Q: A tryptophan at the very end of the chain marks this site on small ribosomal subunit protein uS8 from Candidatus Woykebacteria.

The target is: MISDPIADMLTTIKNGYMAKKEVVRVPSSEFKKKLLKKLVDLEYIKSVIVDDSGKKIDIELLYRNSSPGIVRVKRISKPSLRVYVSKKRLPKVSLLSTIILSTPAGLLTAFEARGKGVGGEVICEVW

The starting minibinder, of 63 residues, is: QDEEEEMLEVLEENPIAQRIYRELLELYESRSDSKSAIRRFYRLQRELRDYLRRLVAERRRRQ

Here is the predicted structure of the unmutated complex.
Amino acid sequence: MISDPIADMLTTIKNGYMAKKEVVRVPSSEFKKKLLKKLVDLEYIKSVIVDDSGKKIDIELLYRNSSPGIVRVKRISKPSLRVYVSKKRLPKVSLLSTIILSTPAGLLTAFEARGKGVGGEVICEVW
Amino acid sequence: QDEEEEMLEVLEENPIAQRIYRELLELYESRSDSKSAIRRFYRLQRELRDYLRRLVAERRRRQ
Repeated sequence: MISDPIADMLTTIKNGYMAKKEVVRVPSSEFKKKLLKKLVDLEYIKSVIVDDSGKKIDIELLYRNSSPGIVRVKRISKPSLRVYVSKKRLPKVSLLSTIILSTPAGLLTAFEARGKGVGGEVICEVW
Repeated sequence: QDEEEEMLEVLEENPIAQRIYRELLELYESRSDSKSAIRRFYRLQRELRDYLRRLVAERRRRQ
């Protein structure tokens, strides 16, 4: 099994929503904190709290009228196969989902990356 | 039938959904990086997805 902690976290979140959980817990990392903060700002999840030990993150899931904040999540770039896009190839195909990229300017959505004129590594797609 | 595919079919047939989609496209093509434009884009995107899900659910009940 190839280690992919980001994919593991996204799966935990998806499974939490499918099980109608209020909170899910994942191991902490700086990249996960940044990605989760982005998801909070986009209102895909409700909040993020690092536990007292600093080693775990509690992710409060968001529901709107009993509908989950995230219905599907797809890990795009993986340790086994990285996926990068240039600013010219930024996706416009689906405006129903949010694509998150790691760029020189930080974690950006495809919308933000287009506005800044940067490309990057395609981390995930959420909707 | 895949829910995403069915949502795209309903999107093409519904004038209200089409109007929202055109606004999303205009925002996307504007290349704005203002915080208000970003927030508006994702709010409309969420609203459109929720609307399309309801239409698909309604369509499925009629079949």

How do they meet?

A: The binder's first helix rests against that tryptophan, W127, while its second and third surround the target's L95, L96 and F111. However believable they seem, all structures and binding effects here are computed, not measured. Each design is compared with the baseline, the best one so far.

Q: What does R53G do, in the binder's third helix?

A: The design ranks about the same, so the change is not kept. The arginine only grazes the target's V71, and glycine makes no lasting contact, so there seems little to lose.

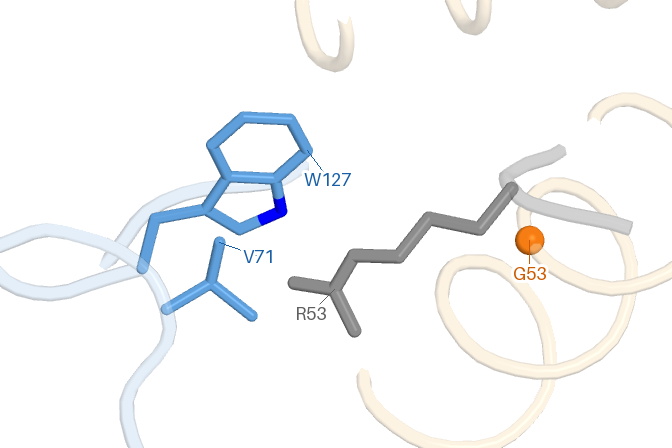
R53G near the target's V71 and W127, with the old side chain gray, the new one orange and target residues blue. Throughout, dashed lines are the polar contacts of just the one model drawn; the text counts only contacts that most of the models share.

Q: And L25R, in the second helix?

A: Predicted affinity increases, and this becomes the baseline. Both leucine and arginine lie against the target's L95, so the contacts do not explain the gain. Perhaps the position favors a side chain with a carbon stem to touch L95 and a polar tip to face water.

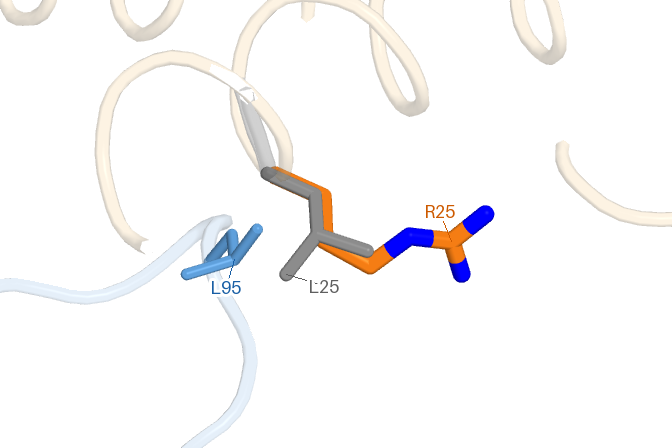
L25R beside the target's L95.

Q: How does Y42H fare, in the third helix?

A: It is a better predicted binder, and H42 is carried forward. Like tyrosine, histidine sits against the target's L42 and T109 and hydrogen-bonds to T109, but it trades contact with F111 for E112. Elsewhere, the binder's Y28 now reaches the target's A110, and its R46 leans on R64. The smaller polar ring may fit better beside the acidic E112 while letting the helices settle.

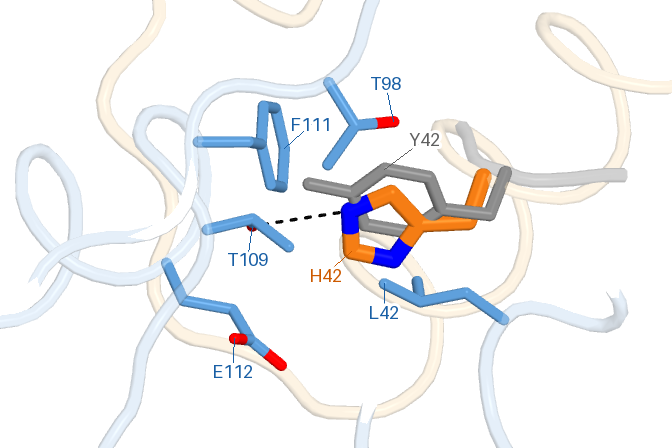
Y42H among the target's L42, T109, F111 and E112.

Q: What about Y28W, in the second helix?

A: The design ranks better and takes over as the baseline. Tyrosine hydrogen-bonds to the backbone of the target's P91 and touches L95, A110, F111 and R114. Tryptophan gives up that bond and the L95 contact, keeps the others, and lies against P91 and K92. The binder's backbone still hydrogen-bonds to R114. A broader ring covering proline and the carbon stems of basic residues is probably worth more here than the hydroxyl.

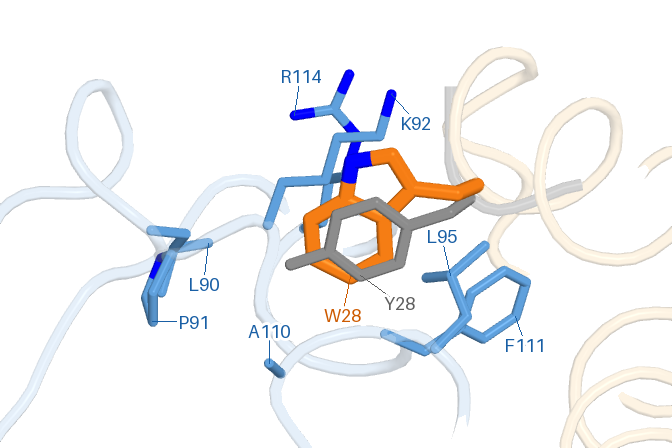
Y28W with the target's P91, K92, L95, A110, F111 and R114.

Q: What comes of reversing the charge next door with E29R?

A: Predicted affinity holds steady, and E29 stays. Glutamate forms salt bridges with the target's K92 and R114, whereas arginine only skims R114. The binder's R25 moves closer to the target's L95, and its R49 leaves W127. The salt bridges may be too exposed to water to contribute much.

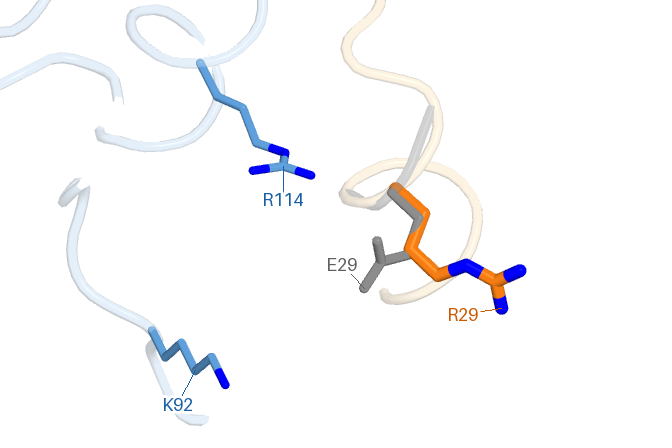
E29R near the target's K92 and R114.

Q: What happens with R25Q?

A: The predicted effect is neutral, so R25 remains. In this baseline the arginine just brushes the target's L95, and glutamine rests on it more fully. Glutamine also has a carbon stem and a polar tip, which suggests that polarity counts for more here than positive charge.

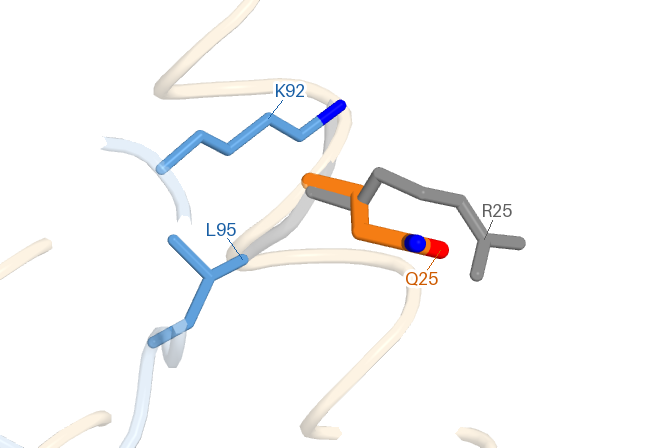
R25Q near the target's K92 and L95.

Q: And Q45M, in the third helix?

A: This design is less likely to bind, by the model, and is dropped. Glutamine hydrogen-bonds to the target's T98 and to the backbone of L95 and S97, while lying against L95 and L96. Methionine only touches S97. The binder's H42 gains contact with the target's F111, but its L24 loses L95 and its R49 loses W127. Methionine has no amide, so it likely leaves the polar backbone of this target loop without a partner.

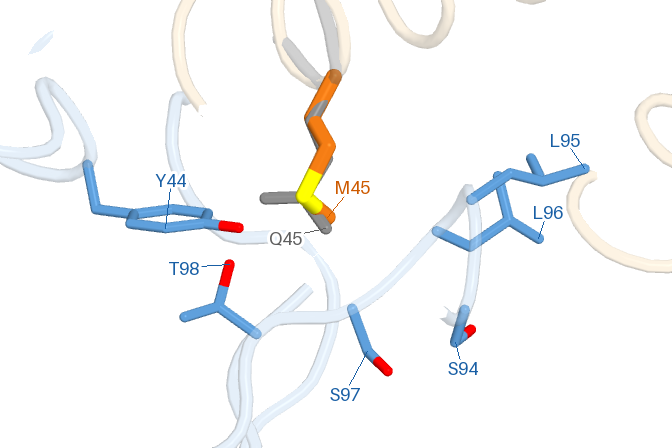
Q45M against the target's L95, L96, S97 and T98.

Q: What does R31Q do, in the loop after the second helix?

A: The ranking is essentially unchanged, and the baseline stands. Arginine rests on the target's R114, bringing two positive charges together. Glutamine keeps the contact without the like charge, so any repulsion appears mild, perhaps screened by water.

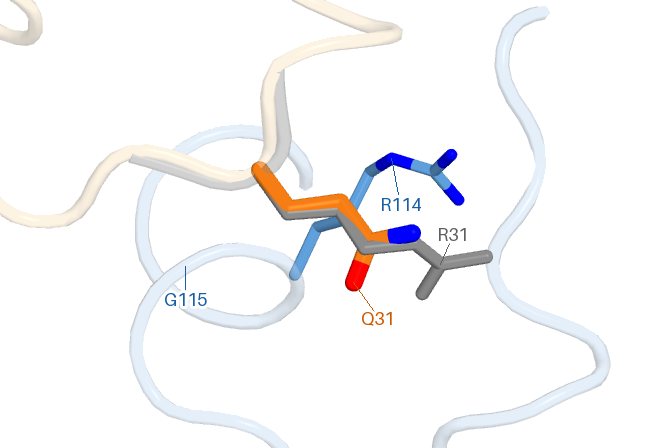
R31Q beside the target's R114 and G115.

Q: How about E4V, in the first helix?

A: The predicted effect is positive, and V4 joins the baseline. Glutamate forms a salt bridge with the target's R72 and touches W127. Valine loses the bridge but nestles against both residues. A compact nonpolar side chain plausibly suits the tryptophan ring and the arginine's stem better than a charge does.

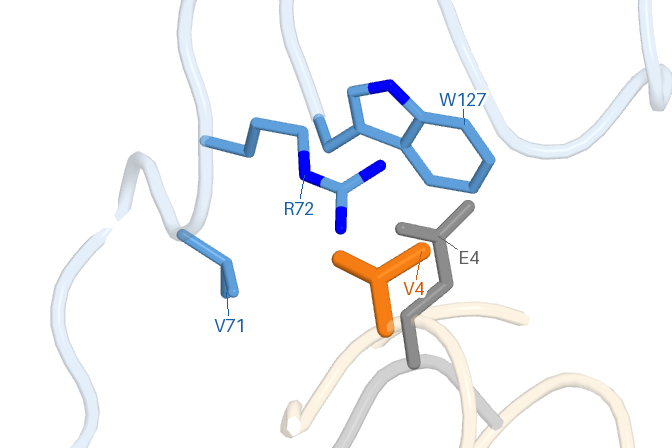
E4V with the target's V71, R72 and W127.

Q: Does R31Q behave differently with V4 in place?

A: Again it ranks about level and is left out. Glutamine keeps the contact with the target's R114 and removes the like charge as before. The binder's M7 also reaches the target's L96, to no evident benefit.

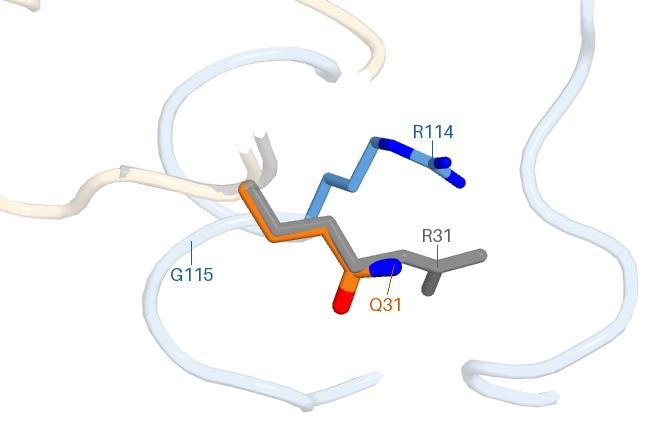
R31Q with the target's R114 and G115.

Q: What is the effect of D50S, in the third helix?

A: It is neither a better nor a poorer predicted binder, so D50 stays. Aspartate pairs with the target's R64, while serine has no stable contact, and the binder's R46 stops leaning on R64 too. This salt bridge looks dispensable.

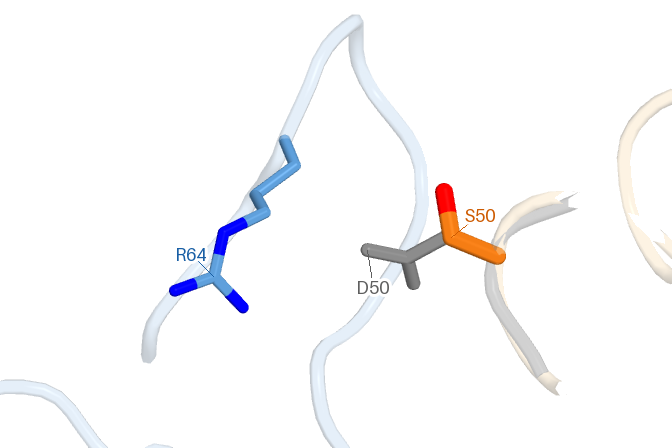
D50S near the target's R64.

Q: And Q45N?

A: Predicted affinity is about the same, and Q45 is retained. Asparagine loses the hydrogen bond to the target's T98 and the side-on contact with L95, but still bonds to the backbone of L95 and S97. The binder's M7 and F41 gain contact with the target's L96 and L95, respectively. Set beside the methionine result, this suggests that the bonds to the backbone are what matter most.

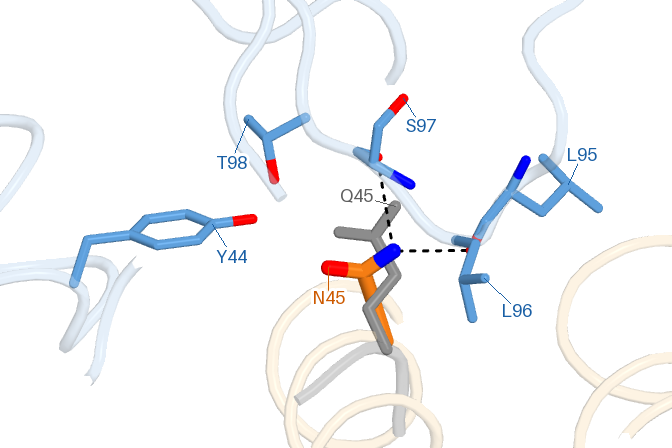
Q45N against the target's L95, L96, S97 and T98.

Q: What about A57L, farther along that helix?

A: The design ranks alongside the baseline and is not adopted. Alanine makes no consistent contact, and leucine only just reaches the target's S67, which offers little nonpolar surface to cover.

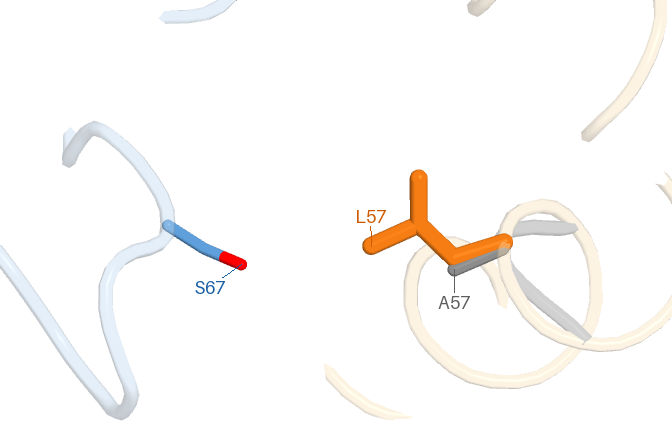
A57L near the target's S67.

Q: How does E29D turn out?

A: By the model it is about as likely to bind, so the baseline is unchanged. Glutamate now only grazes the target's R114, and aspartate is just as loosely placed by K92 and R114. As with arginine, the position seems tolerant.

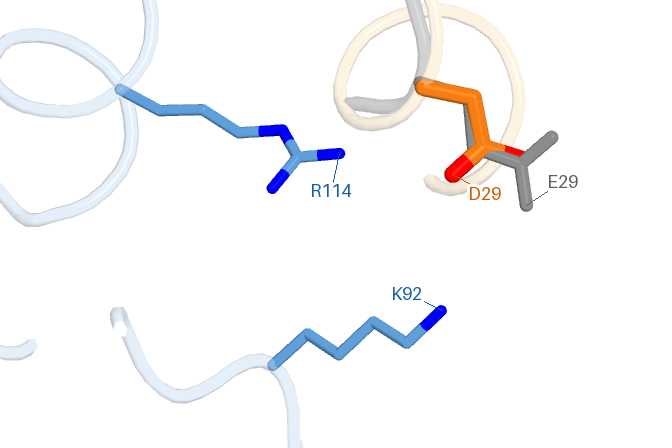
E29D near the target's K92 and R114.

Q: And lengthening an acid with D50E?

A: The predicted effect is negligible, and the change is set aside. Glutamate keeps the salt bridge to the target's R64 and also lies along its side chain. Since neither removing nor extending this contact matters, it is probably peripheral.

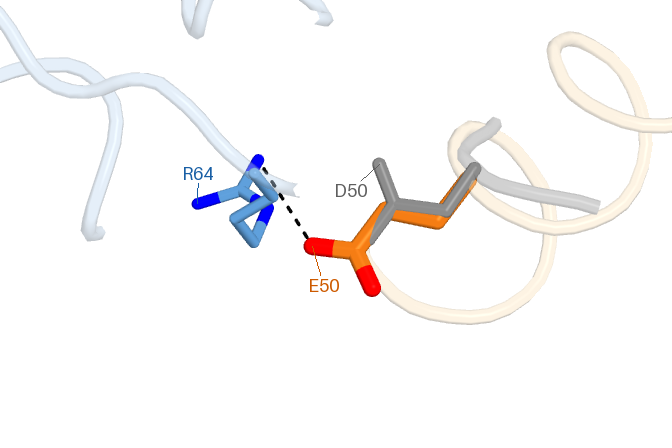
D50E beside the target's R64.

Q: What does E3L do, in the first helix?

A: It ranks much the same, so E3 stays. Both side chains rest on the target's V71. Glutamate's carbon stem may already supply what this contact can use.

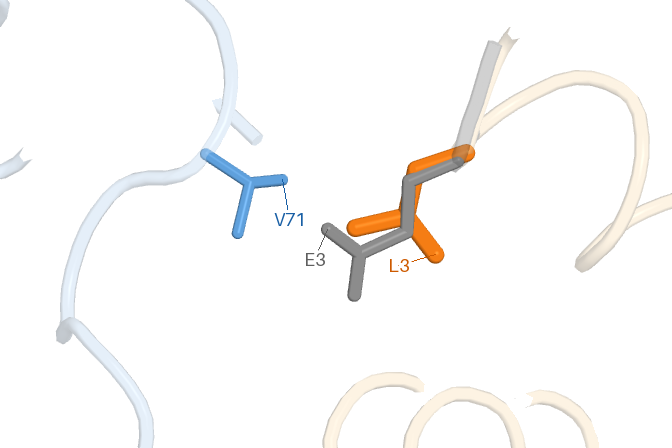
E3L beside the target's V71.

Q: And D2E, near the binder's N-terminus?

A: Predicted affinity shows no real shift, and D2 is kept. Aspartate forms a salt bridge with the target's R72, which glutamate hardly reaches. The binder's E5 takes over the pairing, possibly making up the difference.

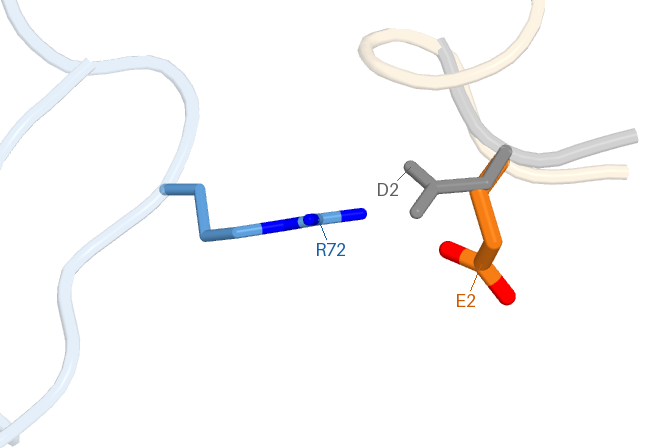
D2E near the target's R72.

Q: Which design is best overall?

A: The one carrying E4V/L25R/Y28W/Y42H, a far better predicted binder than the start.

Its sequence is: QDEVEEMLEVLEENPIAQRIYRELRELWESRSDSKSAIRRFHRLQRELRDYLRRLVAERRRRQ

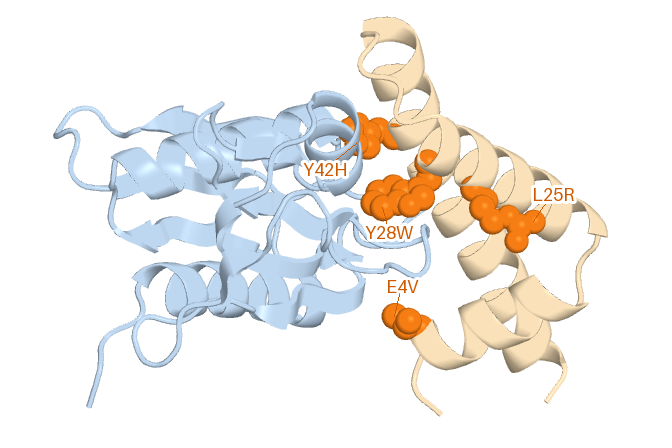
The whole final complex, with the target pale blue, the binder pale orange and side chains that differ from the start as orange spheres.

Q: What does this target want from a binder?

A: The predictions favor an amide at binder position 45, glutamine or asparagine, bonding to the backbone of the target's L95 and S97. They favor a broad aromatic ring at 28 against the target's A110, F111 and R114, a small polar ring at 42 by T109 and E112, and a compact nonpolar residue at 4 against R72 and W127. Position 25 appears to prefer a long polar side chain.

Around these, the binder's Y21, L24, L48 and L52 cover the target's L95 and L96, and its L27, I38 and F41 cover F111. Its R46 pairs with the target's E43, and its R49 hydrogen-bonds to Y44 and the L96 backbone. These residues are never varied, so their roles rest on the modelled structure alone.

The predictions argue against replacing the amide at 45 with a nonpolar group such as methionine's. They also give little reason to tune the charges at binder positions 2, 29, 31 and 50, or to add nonpolar surface at 3 and 57.